The target is a type II toxin-antitoxin system RelE/ParE family toxin from Enterobacterales.

Target sequence: MFELLYHPEAAEEVEDLPGALRGKMARLLDQLEQRGNGLRYPLTRPVRDSLFELRASGSDIARTLFVFQKGKRIYILRCFVKKGDKTPPPEIELALKRLEDMTHG

Starting antibody Fv, with VH and VL each numbered sequentially: VH: QVQLVQSGAEVKKPGASVKVSCKASGYTFRTSSINWVRQAPGQGLEWMGWIIVIFDSADYAQKVQGRVTMTADTSTSTAYMDLRSLRSDDTAVYYCARMGGVEHEGALDVWGQGTTVTVSS VL: DIVMTQTPLSLSVTPGQPASISCKSSQSLLYDEGITSLYWYLQKPGQPPQLLIYEASNRASGVPDRFSGSGSGTDFTLKISRVEAEDVGIYYCMQLANIPITFGQGTKVEIK

Computed backbone of the complex, before any changes:
Amino acid sequence: MFELLYHPEAAEEVEDLPGALRGKMARLLDQLEQRGNGLRYPLTRPVRDSLFELRASGSDIARTLFVFQKGKRIYILRCFVKKGDKTPPPEIELALKRLEDMTHG
Amino acid sequence: QVQLVQSGAEVKKPGASVKVSCKASGYTFRTSSINWVRQAPGQGLEWMGWIIVIFDSADYAQKVQGRVTMTADTSTSTAYMDLRSLRSDDTAVYYCARMGGVEHEGALDVWGQGTTVTVSS
Amino acid sequence: DIVMTQTPLSLSVTPGQPASISCKSSQSLLYDEGITSLYWYLQKPGQPPQLLIYEASNRASGVPDRFSGSGSGTDFTLKISRVEAEDVGIYYCMQLANIPITFGQGTKVEIK
Repeated sequence: MFELLYHPEAAEEVEDLPGALRGKMARLLDQLEQRGNGLRYPLTRPVRDSLFELRASGSDIARTLFVFQKGKRIYILRCFVKKGDKTPPPEIELALKRLEDMTHG
Repeated sequence: QVQLVQSGAEVKKPGASVKVSCKASGYTFRTSSINWVRQAPGQGLEWMGWIIVIFDSADYAQKVQGRVTMTADTSTSTAYMDLRSLRSDDTAVYYCARMGGVEHEGALDVWGQGTTVTVSS
Repeated sequence: DIVMTQTPLSLSVTPGQPASISCKSSQSLLYDEGITSLYWYLQKPGQPPQLLIYEASNRASGVPDRFSGSGSGTDFTLKISRVEAEDVGIYYCMQLANIPITFGQGTKVEIK
């Protein structure tokens, strides 16, 4: 079992997802907590730099950006809704900034 | 300009070790990842593993598990691949490559120039 | 492991003529909502591989429009509409759907 370490704003972003997407993302995050790096494509994929992505699909797509750490810890950095298939650069940059904030301490 | 510059060619005997360096410039190294890929003479490309720089955390291909260590030094923006207990079939060109830039998600979009490692008795 | 199979392994082309390279994966590479974790590289003689196509069909920056990628699921094609002398080298497909990352065997393209 893995420990999910949420950036405070990312925790709020998950809670603020529209109804059905929130339920789907919560289930995926629970699976990520249980399986960690055992949770595989197509539910997770590498995105850019050190980032991985969870996707919850419906009428829109909710995405959660995260990074694996040793010791069964996972940093949850950004959650958002985006139409289209490509993660926009500003979302990636925000996630990486939050990673810096959580690890520079 | 994004660039990966690798250390020079090495000649080694079986049983020795080799440590190849990969110096990054032109992008944020600390929050990135580096892949290592090798190519034996006349052969195709073989992924060896990757490292998540910020956590100094690596995953290795099964074939080299136990003989390889990948590390990174954020103060010099340099990744390292240390391959131990060398055999003649480790003779190859070793490449470092970064995981995806702004426009090329998931791709190995920038590669180092390669480092030739020759293992001969 | 996902096995990537390229055909042909060697291709000799008259300058200005088209070329087509096939890549088949042992498992689907389709990621949610049409993203496909399939990549094409060209390794010119004496050089490292360079990215040509990402996510099956998108040309990387600076890649001429004579290169195009297509396919989905398990069957993929790289096409060169008119082969030029600078296109000589070995072409590889690569998948990033699962670890380990795996490549096709390569297709050597030569000018006749």

Every structure here is a model, and every statement about binding comes from a prediction, not a measurement.

The first variant is VH T31R, in CDR-H1. Thr31 hydrogen-bonds through its backbone to the target's Ser50 and rests against Leu99 and Glu100 on a target helix. Computed binding goes down, and the starting design remains the parent. The arginine variant cannot be placed reliably, but a long side chain may be awkward in a spot that a compact one already fills.

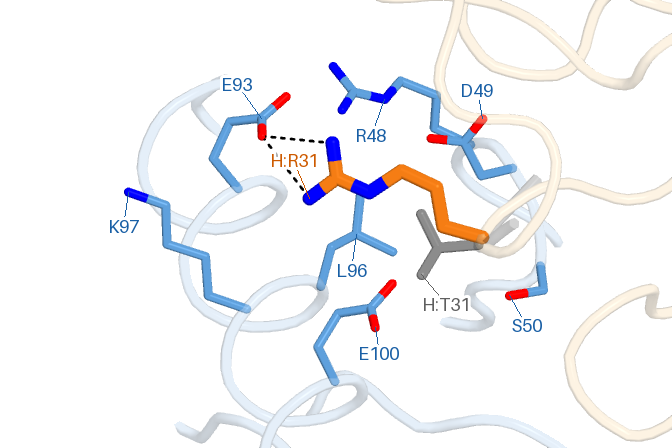
VH T31R, with the old side chain in gray, the new one in orange, and target residues including Ser50, Leu96 and Glu100 in blue. The close-ups each come from a single predicted structure, whose polar contacts are dashed; the text goes by what most predictions agree on, which may be fewer bonds.

Next door, VH R30Y replaces an arginine that forms a salt bridge with the target's Glu100. Predicted affinity is much lower. No trustworthy complex emerges, though the likely cost is the charge pair, which a neutral ring cannot supply.

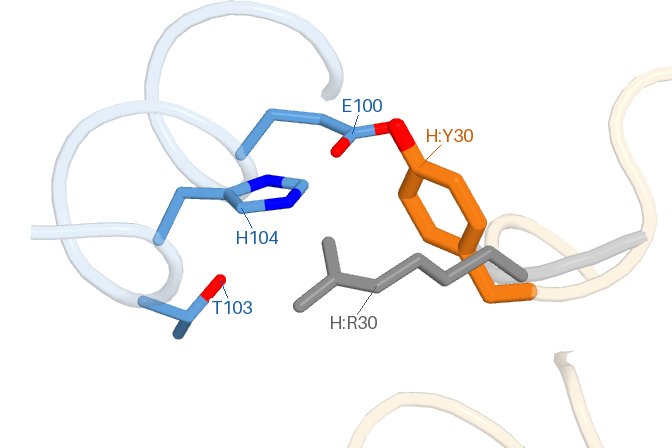
VH R30Y laid onto the parent's pose, beside target Glu100, Thr103 and His104.

In CDR-L3, VL A97W changes an alanine that sits against the target's Tyr41. Computed binding drops sharply, and the binding mode becomes uncertain. Space that suits a methyl group probably cannot take an indole.

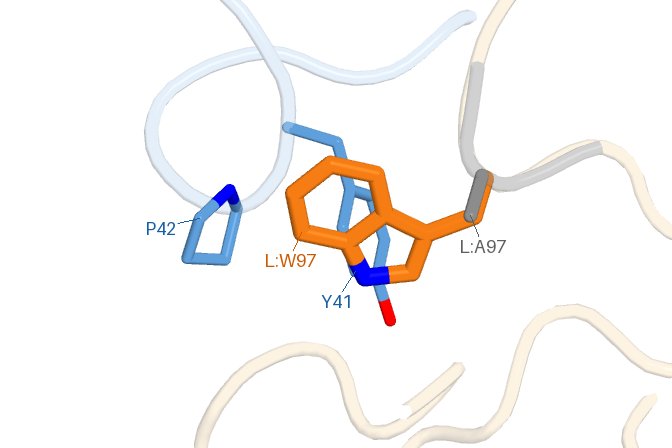
VL A97W superimposed on the parent's pose, with target Tyr41 and Pro42.

VH T31N returns to the threonine beside target Ser50, Leu99 and Glu100. Predicted affinity falls far below the parent's. With no dependable structure to inspect, I can only suggest that asparagine lacks the small, branched shape that lets threonine fit against the helix.

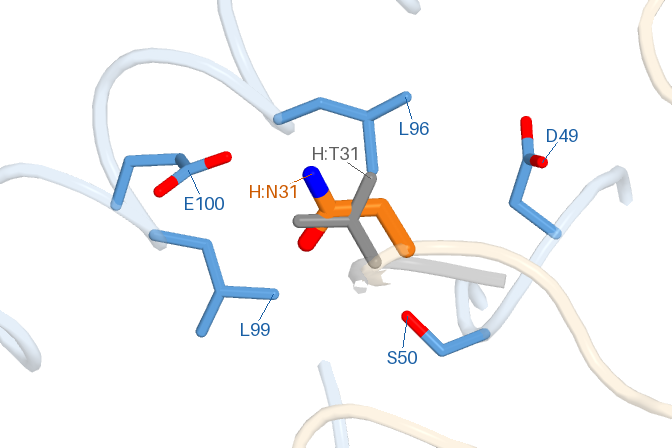
VH T31N laid onto the parent's pose, near target Ser50, Leu99 and Glu100.

VL I35V trims a CDR-L1 isoleucine lying against target Arg45 and Asp85. Computed binding is essentially unchanged, and the edit is not kept. Valine reaches only Asp85, and VL Asp32 loses its hydrogen bond to target Ser57, while VL Tyr31 gains one to target Glu53. These small shifts may cancel.

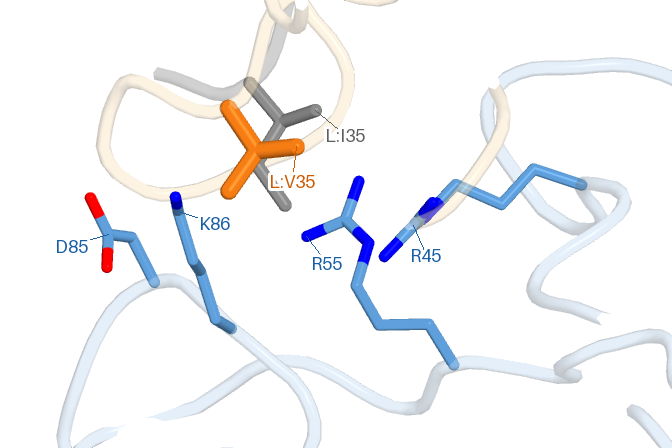
VL I35V among target Arg45, Arg55, Asp85 and Lys86.

The same trim in CDR-L3, VL I99V, affects a residue that only grazes the target's Arg40. Predicted affinity is lower. The variant has no well-defined pose, and so marginal a contact does not explain the loss.

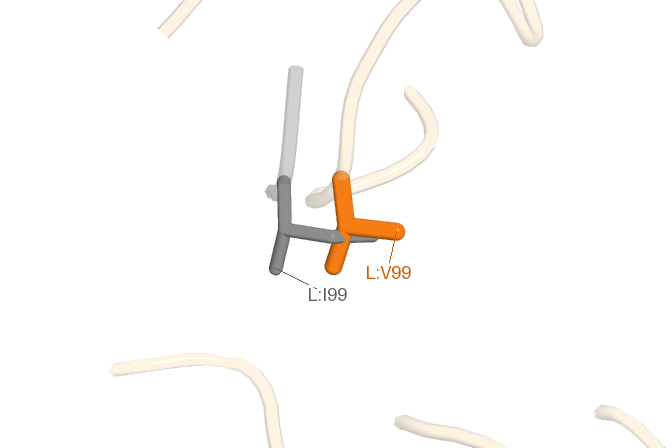
VL I99V, with no target residue near enough to be drawn.

VL E33D shortens a CDR-L1 glutamate that leans on the target's Ile61. Computed binding goes up a great deal, and this variant becomes the parent. Asp33 forms salt bridges with target Arg55, Arg63 and Lys82. Along the loop, VL Ser28 picks up hydrogen bonds to target Tyr41, while VL Tyr31 gives up its backbone bond there. The charge is the same, so the gain presumably comes from geometry: with one methylene fewer, the carboxylate sits within the basic cluster.

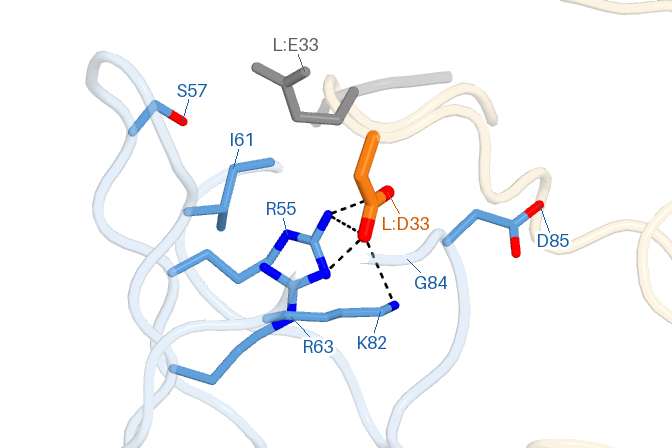
VL E33D with target Arg55, Ile61, Arg63 and Lys82.

In CDR-H2, VH F55L replaces a ring nestled among the target's strand residues Val67, Phe68, Gln69 and Tyr75 and helix residues Leu99 and Thr103. The result is a much lower predicted affinity, with no convincing placement of the antibody. Leucine is hydrophobic too, but it probably lacks the breadth to span strands and helix together.

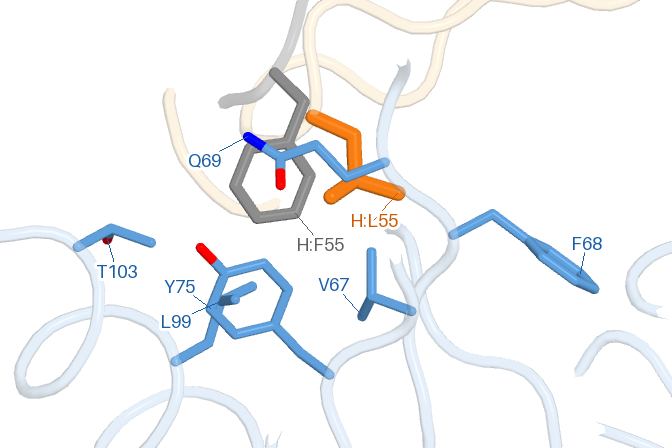
VH F55L laid onto the parent's pose, surrounded by target Val67, Phe68, Gln69, Tyr75, Leu99 and Thr103.

VL D33G removes the side chain that pairs with target Arg55, Arg63 and Lys82. Computed binding goes down steeply. Glycine merely brushes target Arg55 and Asp85, the salt bridges vanish, and VL Ser28 loses its hydrogen bonds to target Tyr41. This supports the idea that a well-placed carboxylate is what counts here, although glycine may also loosen the loop.

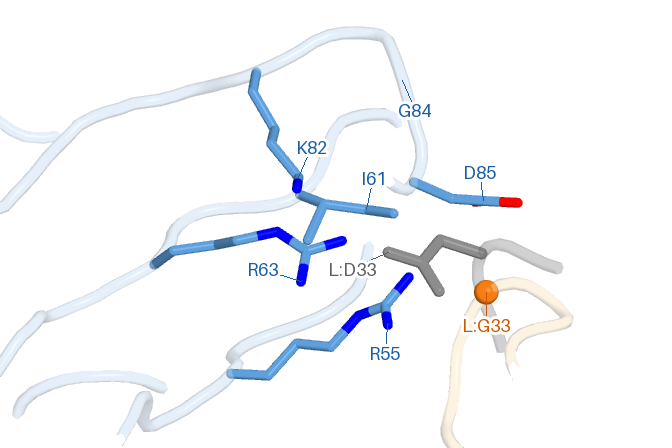
VL D33G near target Arg55, Arg63, Lys82 and Asp85.

VH S57N alters a CDR-H2 serine that touches the target's Lys70. Predicted affinity is higher, and the edit joins VL E33D in the parent. Asn57 keeps the lysine contact and adds a hydrogen bond to the backbone of target Phe68. The amide seems to reach a strand that the shorter hydroxyl cannot.

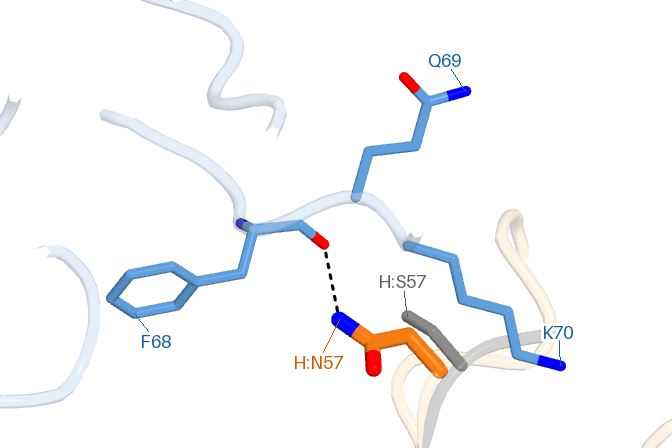
VH S57N alongside target Phe68, Gln69 and Lys70.

In CDR-H3, VH V102P replaces a valine in contact with the target's Pro89. Computed binding holds level, so the parent keeps valine. Proline lies against target Arg48 instead, and hydrogen bonds are lost from VH Glu105 to the target's Thr87 backbone and from VL Tyr54 to its Lys86. Either those contacts matter little or the new one offsets them.

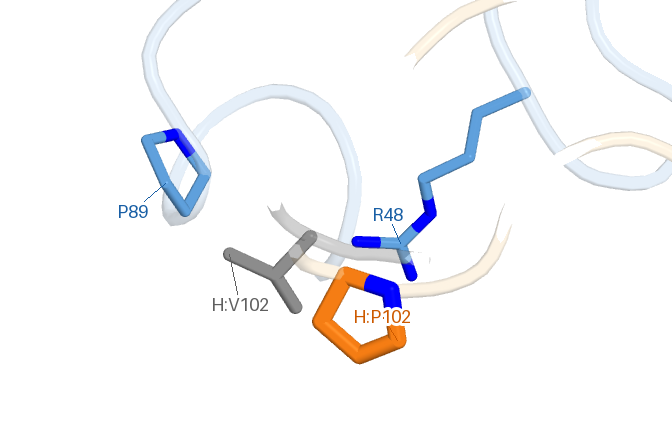
VH V102P with target Arg48 and Pro89.

VH I52L moves the branch point of a CDR-H2 side chain that meets the target's Ser50. Predicted affinity is far lower. Leucine still touches Ser50, but VH Phe55 loses contact with target Phe68, VH Thr31 with target Leu99, and VH Glu105 drops its bond to target Thr87. Isoleucine's shape may serve to hold neighbouring residues in place.

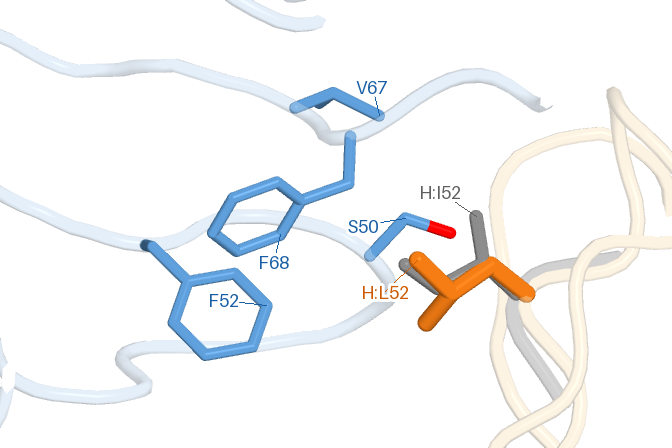
VH I52L beside target Ser50, Phe52, Val67 and Phe68.

VH T31I puts a larger, nonpolar, still beta-branched residue in place of the threonine contacting target Ser50, Leu99 and Glu100. Computed binding goes down markedly. The backbone bonds to Ser50 and the Glu100 contact survive, but Ile31 meets target Leu96 instead of Leu99, and CDR-H3 contacts rearrange. Arginine, asparagine and isoleucine are all bigger than threonine, which suggests there is little spare room.

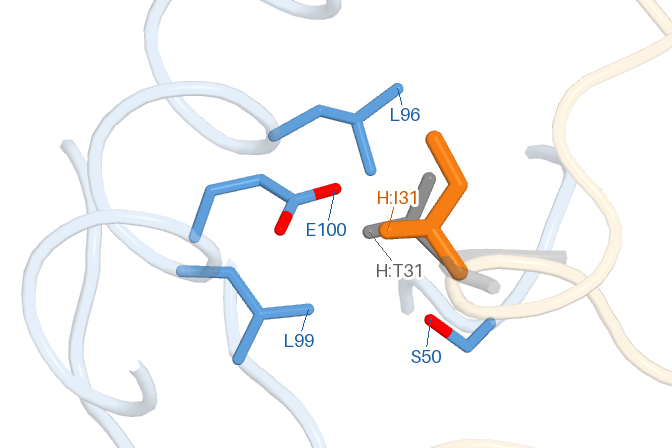
VH T31I with target Ser50, Leu96, Leu99 and Glu100.

VL L96F enlarges a CDR-L3 leucine that rests on the target's Pro46. Predicted affinity stays about the same, and leucine is retained. The ring makes the same contact, and VH Met99 now touches Pro46 too, while VH Glu105 loses its bond to target Thr87. The site appears to tolerate extra bulk without rewarding it.

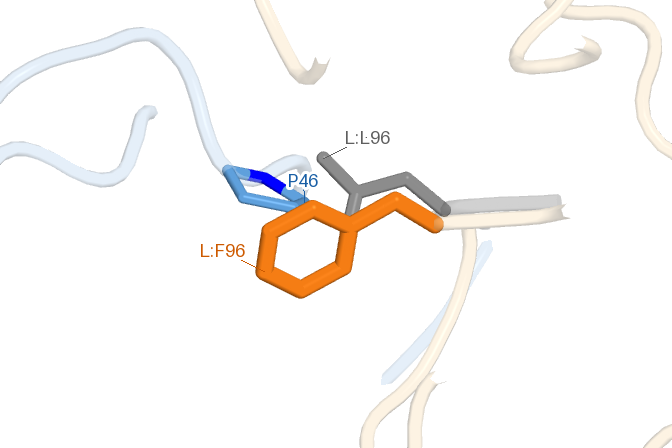
VL L96F next to target Pro46.

VL D32S neutralises a CDR-L1 aspartate that, in the parent, forms a salt bridge with target Arg55 and a hydrogen bond with target Ser57. There is a large fall in computed binding. Serine preserves the hydrogen bond but not the salt bridge, and VL Tyr54 loses its bond to target Lys86. Polarity alone seems a poor substitute for charge at this basic patch.

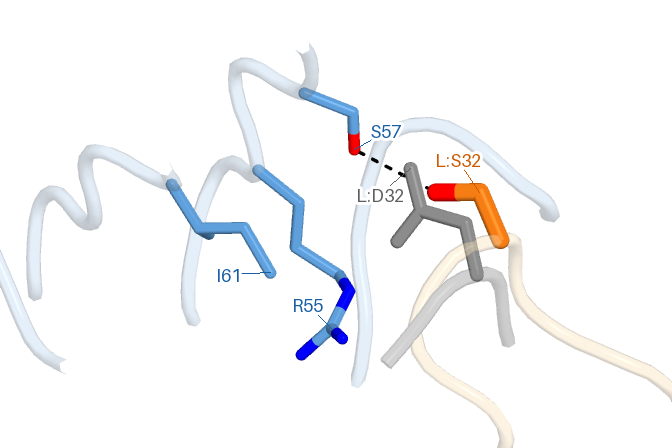
VL D32S near target Arg55, Ser57 and Ile61.

VH G106A adds a methyl group to a CDR-H3 glycine that shares a backbone hydrogen bond with the target's Val47. Computed binding goes up, and the edit is kept. Alanine trades that bond for packing against Val47, and VH Arg30 gains a hydrogen bond to the backbone of target Thr103. The new nonpolar contact plausibly helps outweigh the losses, which include VH Val102 on target Pro89 and the VH Glu105 bond to target Thr87.

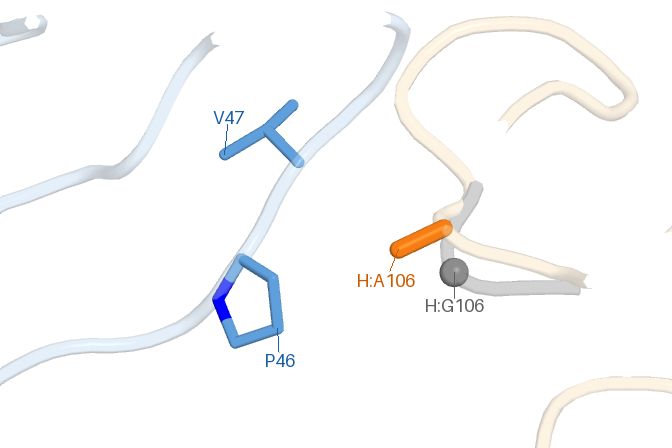
VH G106A with target Pro46 and Val47.

The best design of the series carries VL E33D, VH S57N and VH G106A. Its predicted affinity is much higher than that of the starting design, and its interface is modelled with confidence.

Final sequence: VH: QVQLVQSGAEVKKPGASVKVSCKASGYTFRTSSINWVRQAPGQGLEWMGWIIVIFDNADYAQKVQGRVTMTADTSTSTAYMDLRSLRSDDTAVYYCARMGGVEHEAALDVWGQGTTVTVSS VL: DIVMTQTPLSLSVTPGQPASISCKSSQSLLYDDGITSLYWYLQKPGQPPQLLIYEASNRASGVPDRFSGSGSGTDFTLKISRVEAEDVGIYYCMQLANIPITFGQGTKVEIK

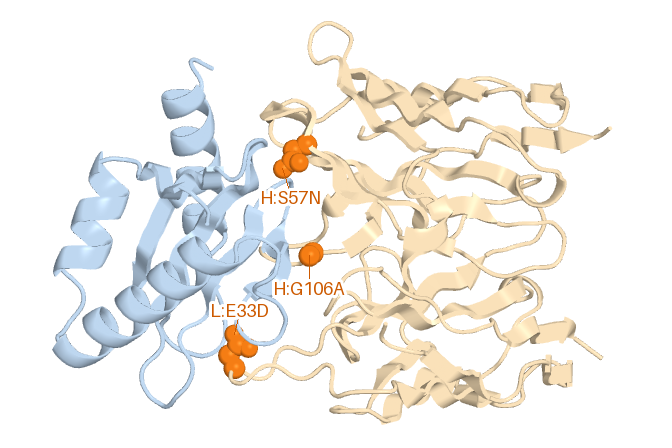
The whole final complex, with the target in pale blue, the antibody in pale orange and the side chains that differ from the start as orange spheres.

For this target, the predictions favor short acidic side chains at VL 32 and 33, facing the toxin's Arg55, Arg63 and Lys82. At VL 33, reach appears to matter along with charge. Where the target's Val67 to Lys70 strand meets its Leu99 to Thr103 helix, they favor an aromatic ring at VH 55, isoleucine at VH 52, and asparagine at VH 57 to bond with the strand's backbone. Along that helix, they prefer a compact threonine at VH 31 and an arginine at VH 30 to pair with target Glu100. Alanine suits both VH 106, against target Val47, and VL 97, against target Tyr41.

VL 35, VL 96 and VH 102 each accept the substitution tried, with little change in computed binding. The predictions argue against removing the paired charges, adding bulk at VH 31 or VL 97, and assuming that similar hydrophobic residues are interchangeable, since modest swaps at VH 52, VH 55 and VL 99 all lower predicted affinity.